Nanobody replacements at an acylphosphatase interface

The target is an acylphosphatase from Lactobacillaceae: MRKEIYLYGDTSFGGAKYFAQQNAMTLNLTGLSKKDKEKIIIEVQGPESTLDKYLKKVSKGSPFFKVTKVESKDIDEVSKEKTFAIK

The starting binder is a nanobody (VHH): EVQLVESGGGLVQPGGSLRLSCAASGRTSSILITGWFRQAPGQEREFVALIIIPDGSTDYSDSAKGRFTISRDNAKNTVYLQMNSLKPEDTGVYFCAADVRLGDIQDYWGQGTQVTVSS

This is the structural model for those sequences.
Amino acid sequence: MRKEIYLYGDTSFGGAKYFAQQNAMTLNLTGLSKKDKEKIIIEVQGPESTLDKYLKKVSKGSPFFKVTKVESKDIDEVSKEKTFAIK
Amino acid sequence: EVQLVESGGGLVQPGGSLRLSCAASGRTSSILITGWFRQAPGQEREFVALIIIPDGSTDYSDSAKGRFTISRDNAKNTVYLQMNSLKPEDTGVYFCAADVRLGDIQDYWGQGTQVTVSS
């Protein structure tokens, strides 16, 4: 399963993309994160139950990224993806 | 269950240097990101620097770039902020903060260490 997640918040410093990546790597999820104005766009792929845990964690934010709004949707899988890239 | 303790603050003249330490204890293997914020009286906390604990990548605020360096010693579970060319505008309480692995949604902050830059 693959999800596209928009995390809205203060993106003025670069911690948010690393926050997204490191939590995904801890869960052995693949995908990417990128910054777009006042949001971080995440695509993340793996088992549905693991994606649900990931979404809950990143929606809470951290000291390094305060999340004000979250949107997510299911998207098509990417075959043979092995990493979580920062774009 | 992570505890963060800052040290190394003090009084220094403009142009001087200080090295702050953030010692972590508890479930330190769960830490993913450690960083520094600072707060002057009457101001909001502002981001200074961060380090990604597993791979060592760093990021800095514009005011810190070129003057401050964040680093880690994983054997000691300690993150350092080397502050050079200090200015009166750097005066404030410096806080260490951490983000941890999934399953723990609590923010982790130290109590702060005072840095005063004054002639």

Residues are numbered sequentially along each chain, not by an antibody scheme. All structures here are computed, and every binding effect is a prediction rather than a measurement.

The site on the target combines helical residues, including Tyr18, Phe19, Gln22, Asn23, Thr26, Leu27, Lys53, Lys57 and Lys60, with loop residues Phe13, Ser62, Pro63, Phe64 and Lys66. In the starting design, CDR1 and CDR2 cover the stretch from Tyr18 to Asn23 and reach Phe64, while framework aromatics rest on Phe13, Pro63 and Phe64. CDR3 runs past Thr26, Leu27 and the lysines. Each candidate is made from, and compared with, the best design so far, called the incumbent.

Candidate 1, p.Ile52Phe/p.Asp107Val, is predicted to bind more loosely than the starting design. In the binder, Ile52 of CDR2 lies against target Tyr18 and Gln22, while Asp107 of CDR3 touches target Pro63 and forms a salt bridge with Lys66. The candidate cannot be placed reliably on the target. Crowding by the ring or loss of the charge could be responsible, but the two are not separated.

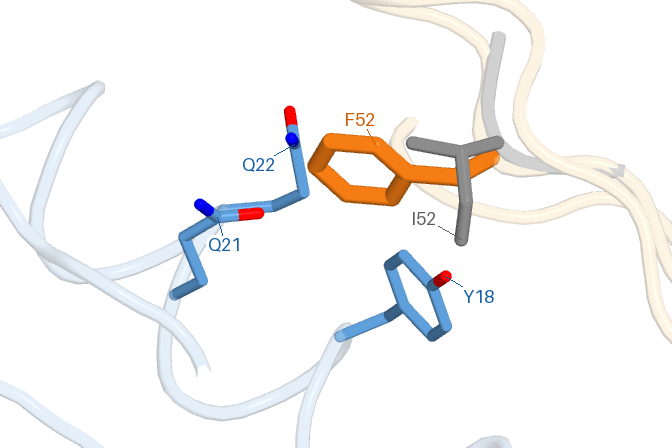
The p.Ile52Phe replacement is overlaid on the earlier pose, with the old side chain gray, the new one orange, and target Tyr18, Gln21 and Gln22 blue. The close-ups each come from a single predicted structure, whose polar contacts are dashed; the discussion ignores those that don't recur across predictions.

Candidate 2, p.Ala98Met, seems neutral for predicted binding and is not kept. This CDR3 position only grazes target Pro63 and Phe64 with either residue, so the longer side chain finds no new contact.

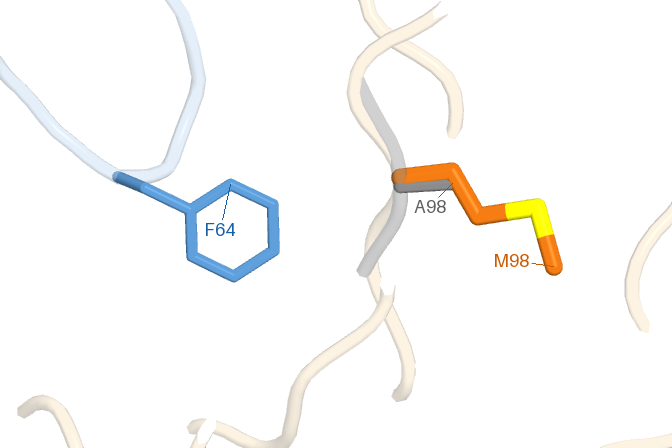
The p.Ala98Met replacement is shown with target Phe64.

What is modeled in candidate 3 is p.Leu102Phe, and it appears to leave binding about the same. The CDR3 leucine lies against target Leu27, Lys53 and Lys57, whereas the ring meets Thr26 and Leu27. This looks like an even trade of nonpolar contact, and the incumbent stays.

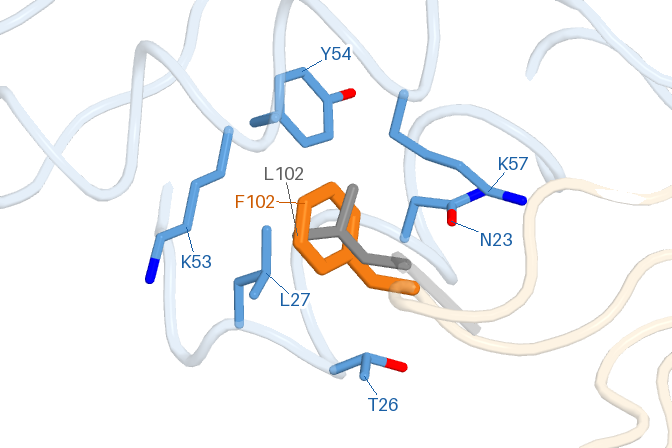
The p.Leu102Phe replacement is shown among target residues including Thr26, Leu27, Lys53 and Lys57.

After p.Gly35Leu/p.Leu102Met, candidate 4, predicted binding deteriorates sharply, and the pair is dropped. Binder Gly35 in CDR1 sits at the fringe of target Phe64, and binder Leu102 meets target Leu27, Lys53 and Lys57. No dependable pose emerges to show the new contacts. A leucine may not fit where glycine has no side chain, although the methionine could also contribute.

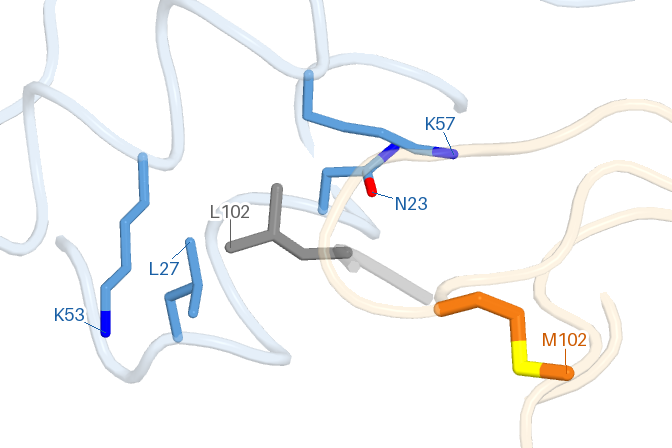
The p.Leu102Met replacement is overlaid on the earlier pose beside target Asn23, Leu27, Lys53 and Lys57.

Candidate 5, p.Asp104Glu, is expected to bind on par with the incumbent and is not adopted. This CDR3 residue hydrogen-bonds to target Lys57 through its own backbone in both versions, which may be why a longer acidic side chain matters little.

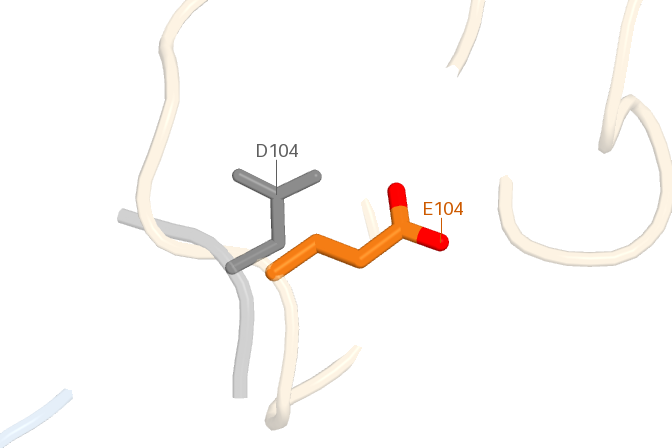
The p.Asp104Glu replacement is shown with no target residue near enough to draw.

Candidate 6, p.Arg101Phe, seems to make little difference to modeled binding, and the incumbent stands. The CDR3 ring keeps arginine's contact with target Thr26 and adds Leu27, and binder Asp99 gains a hydrogen bond to target Asn23. However, binder Asp59 loses its hydrogen bond to the target's Gly14 backbone, and binder Leu102 leaves target Leu27 and Lys57. The gains and losses plausibly cancel.

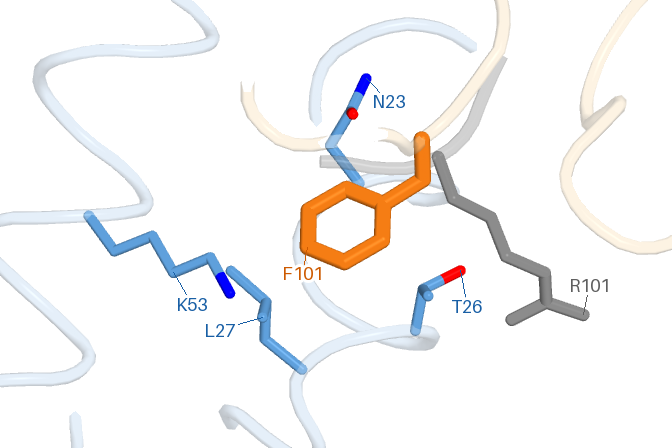
The p.Arg101Phe replacement is shown with target Asn23, Thr26, Leu27 and Lys53.

Candidate 7 models p.Ile52Leu/p.Pro54Ala, which appears to enhance predicted binding and becomes the incumbent. In CDR2, Leu52 keeps the contacts with target Tyr18 and Gln22, while Ala54 gives up proline's steady contact with Gln22. Elsewhere, binder Leu32 reaches target Thr26 as binder Arg101 leaves it, and binder Asp99 gains a hydrogen bond to target Asn23. Moving the side-chain branch and removing the rigid proline may let the loops settle better, but neither replacement can be credited alone.

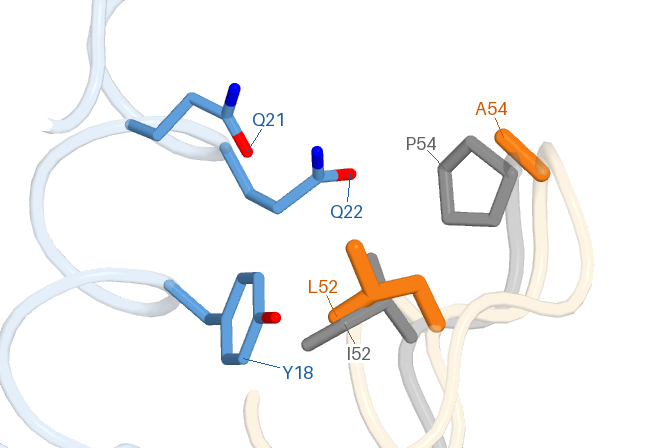
The p.Ile52Leu/p.Pro54Ala replacements are shown with target Tyr18, Gln21 and Gln22.

After p.Leu102Phe on this new background, candidate 8, computed binding remains comparable, so leucine stays. Binder Leu102 here touches target Lys53 and Lys57, whereas the ring has no lasting contact. That suggests this packing contributes little.

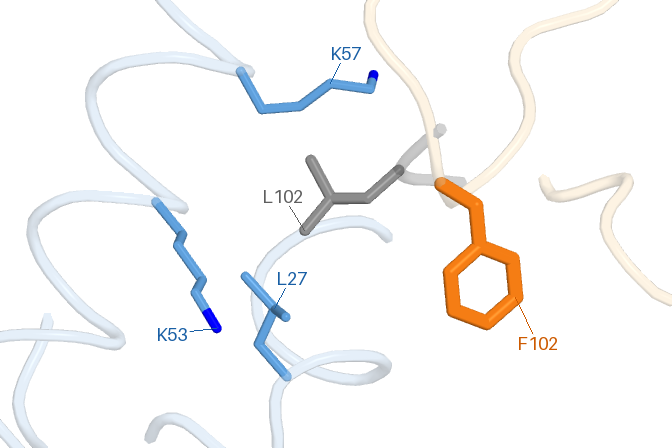
The p.Leu102Phe replacement is shown with target Leu27, Lys53 and Lys57.

Candidate 9, p.Ala98Met, is predicted to bind more tightly than the incumbent and is carried forward. Like alanine, the methionine only brushes target Pro63 and Phe64, but binder Arg101 regains target Thr26. Since the same replacement is neutral in the starting design, the benefit may be an indirect effect on CDR3 that depends on the altered CDR2.

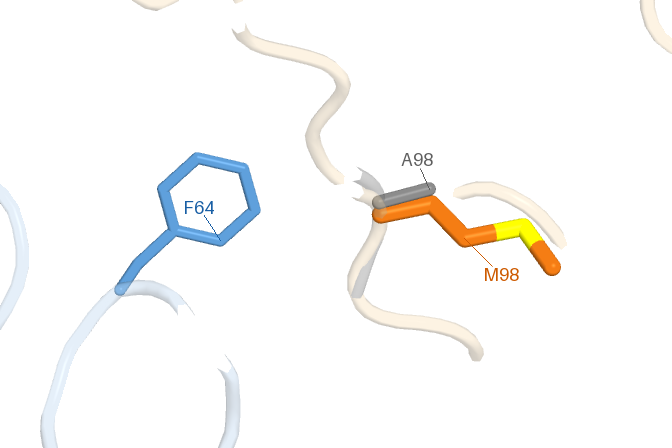
The p.Ala98Met replacement is shown beside target Phe64.

Candidate 10, p.Leu50Asn/p.Ala54Phe, seems to hurt predicted binding badly and is discarded. Binder Leu50 in CDR2 spans target Tyr18 and Phe64, whereas polar asparagine retains only Phe64. Binder position 54 merely skims target Gln22 with either residue. Binder Leu32 also loses target Asn23 and Thr26, and binder Ile33 loses target Tyr18. Weaker packing between the aromatic rings is a plausible cause, though the pair does not isolate it.

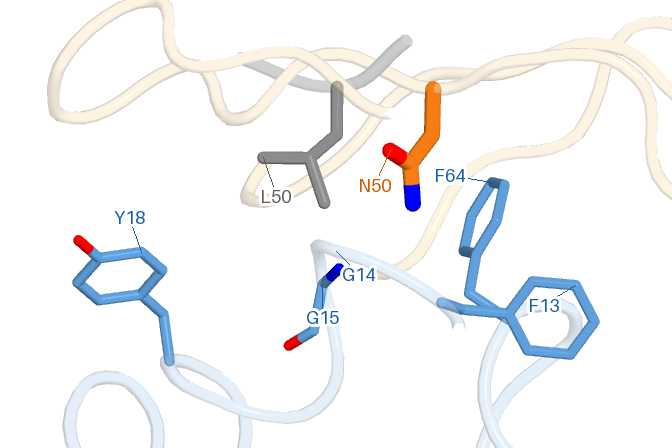
The p.Leu50Asn replacement is shown with target Phe13, Gly14, Gly15, Tyr18 and Phe64.

What is modeled in candidate 11 is p.Leu50Ser, and it appears to impair binding severely, so the incumbent stays. Serine keeps target Phe64 but loses Tyr18, and binder Ile33 loses target Gln22. Here a change at position 50 is enough by itself, which supports the idea that the two target rings need a sizeable nonpolar partner.

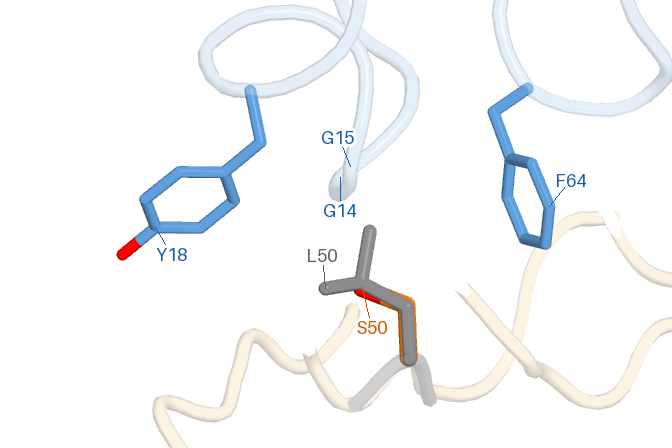
The p.Leu50Ser replacement is shown with target Gly14, Gly15, Tyr18 and Phe64.

After p.Gly103Pro, candidate 12, predicted binding improves, and the proline joins the incumbent. Neither residue at this CDR3 position holds a contact with the target, so contacts do not explain the gain. Proline restricts the backbone and may steady the loop in a useful shape.

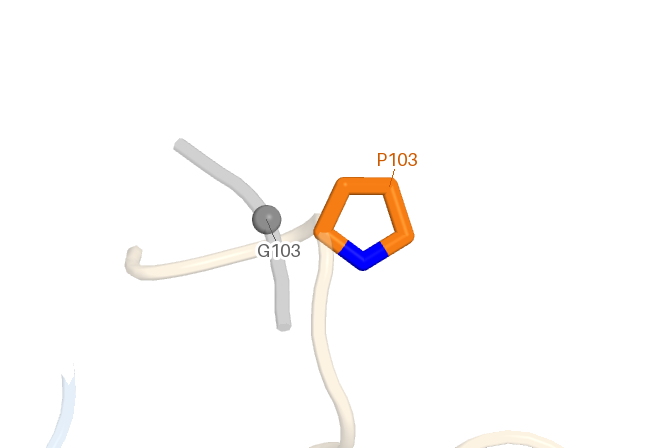
The p.Gly103Pro replacement is shown with no target residue near enough to draw.

Candidate 13, p.Leu32Gln/p.Leu102Gln, is expected to bind far more loosely than the incumbent and is not kept. Binder Leu32 in CDR1 covers target Gln22, Asn23 and Thr26; glutamine keeps Gln22 and hydrogen-bonds to Thr26 but leaves Asn23. At binder position 102, packing against target Leu27, Lys53 and Lys57 shrinks to a light touch on Lys57. Binder Asp99 also loses its bond to target Asn23. The new hydrogen bond apparently cannot repay these losses, though each replacement's share is unknown.

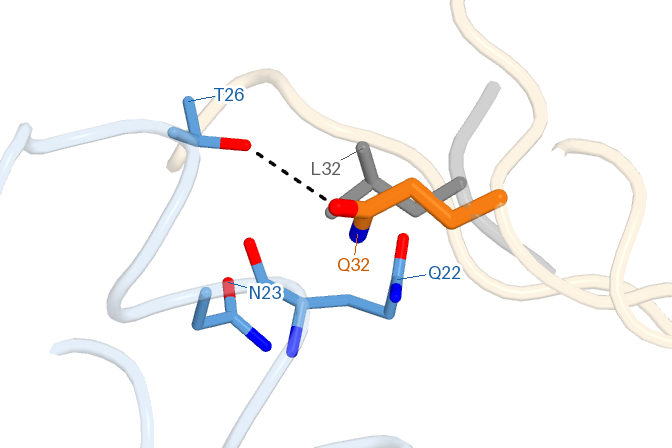
The p.Leu32Gln replacement is shown with target Gln22, Asn23 and Thr26.

Candidate 14, p.Thr34Phe, seems to hurt modeled binding and is dropped. Both residues at this CDR1 position have only marginal contact with target Phe64, so the interface offers no clear explanation. The bulky ring may disturb the nanobody's own packing.

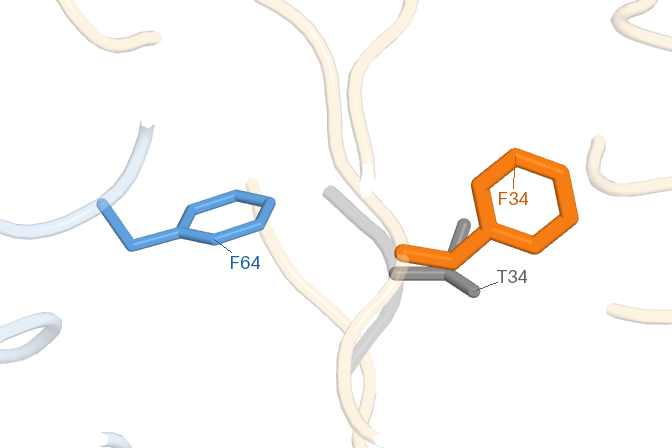
The p.Thr34Phe replacement is shown with target Phe64.

Candidate 15 models p.Gly35Val, which appears to impair predicted binding greatly, so glycine stays. Valine presses against target Phe64, which glycine hardly reaches, and binder Phe47 gains target Gly14. Yet binder Leu50 loses target Phe64, and binder Leu32 loses target Asn23 and Thr26. A side chain here may act as a wedge, which would also fit the result for the pair containing p.Gly35Leu.

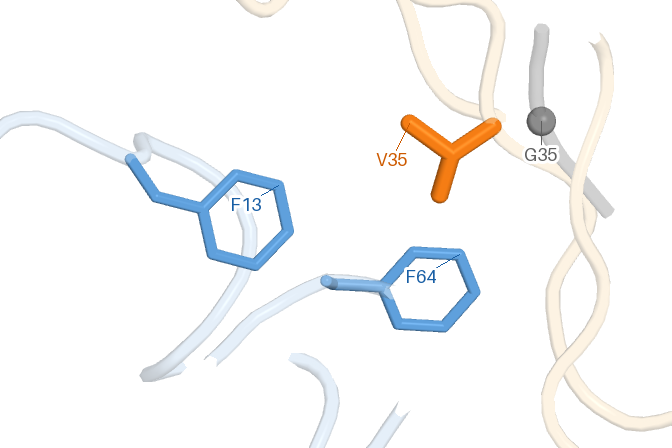
The p.Gly35Val replacement is shown with target Phe13 and Phe64.

After p.Leu102Phe, candidate 16, computed binding improves, and this design becomes the incumbent. The leucine touches target Leu27, Lys53 and Lys57, while the ring keeps only Lys53, so contacts do not account for the gain. The replacement is neutral on the earlier backgrounds, and a CDR3 that now carries Met98 and Pro103 may accommodate it better.

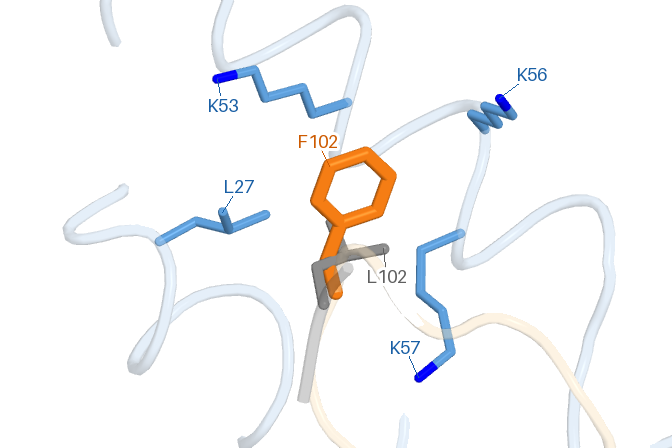
The p.Leu102Phe replacement is shown with target Leu27, Lys53, Lys56 and Lys57.

Candidate 17, p.Leu52Phe/p.Val100Trp, is predicted to bind far more loosely, and the incumbent stands. Binder Leu52 rests on target Tyr18 and Gln22, and the backbone of Val100 in CDR3 hydrogen-bonds to target Lys57. With both aromatics present, the pose is too uncertain to read. Either ring may crowd the interface; both candidates with Phe52 fare poorly, but neither tests it alone.

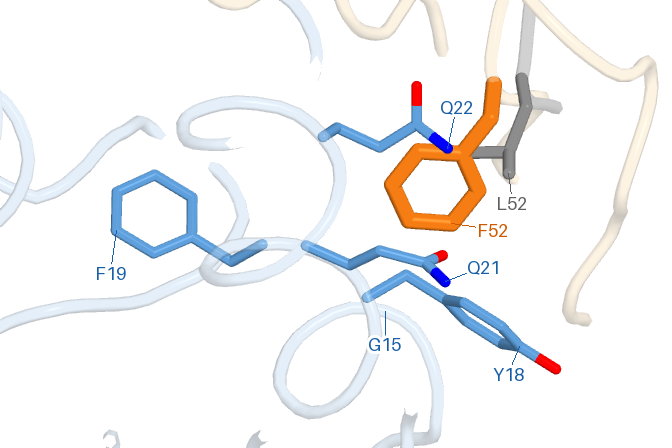
The p.Leu52Phe replacement is shown with target Gly15, Tyr18, Phe19, Gln21 and Gln22.

The best design overall is candidate 16, which carries p.Ile52Leu/p.Pro54Ala/p.Ala98Met/p.Leu102Phe/p.Gly103Pro. It is predicted to bind far better than the starting design, and its interface is modeled with confidence.

Its sequence is: EVQLVESGGGLVQPGGSLRLSCAASGRTSSILITGWFRQAPGQEREFVALILIADGSTDYSDSAKGRFTISRDNAKNTVYLQMNSLKPEDTGVYFCAMDVRFPDIQDYWGQGTQVTVSS

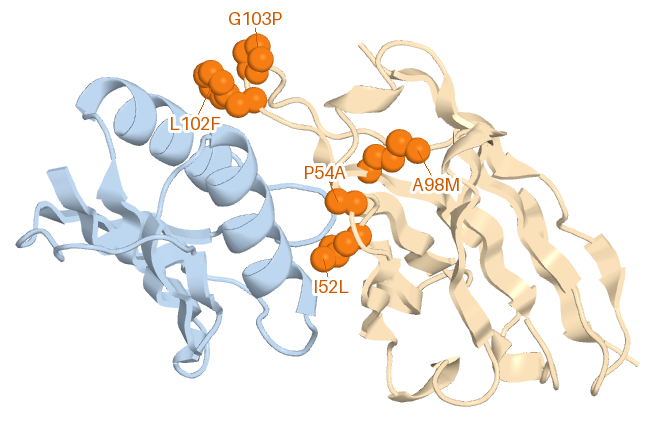
The whole final complex is shown with the target pale blue, the binder pale orange and the side chains that differ from the start as orange spheres.

Against this target, the predictions favor a closely fitted nonpolar surface. Binder Leu50 lies against target Phe13, Tyr18 and Phe64, with binder Ile33 sharing the last two. Binder Leu52 covers target Tyr18 and Gln22, and binder Leu32 covers target Gln22, Asn23 and Thr26. The binder's Phe37, Ala97 and Trp109 gather around target Pro63, and its Phe47 meets target Phe13, although no candidate varies these residues or Ile33.

The favored design also answers the target's polar groups with acidic side chains. Binder Asp99 forms a salt bridge with target Lys57 and a hydrogen bond to Asn23, and binder Asp107 now pairs with target Lys60 instead of Lys66. Binder Asp59 bonds to the target's Gly14 backbone, and the backbone of binder Val100 bonds to target Lys57.

In choosing binder residues, the predictions favor keeping Gly35 and Leu50, taking Leu52 together with Ala54, and placing proline at 103. Met98 and Phe102 help only on later backgrounds, so a neutral replacement can merit another try. The predictions disfavor bulk at 34 or 35 and small polar residues at 50. On evidence from pairs alone, they also caution against glutamines at 32 and 102, and against Phe52 combined with Trp100 or Val107.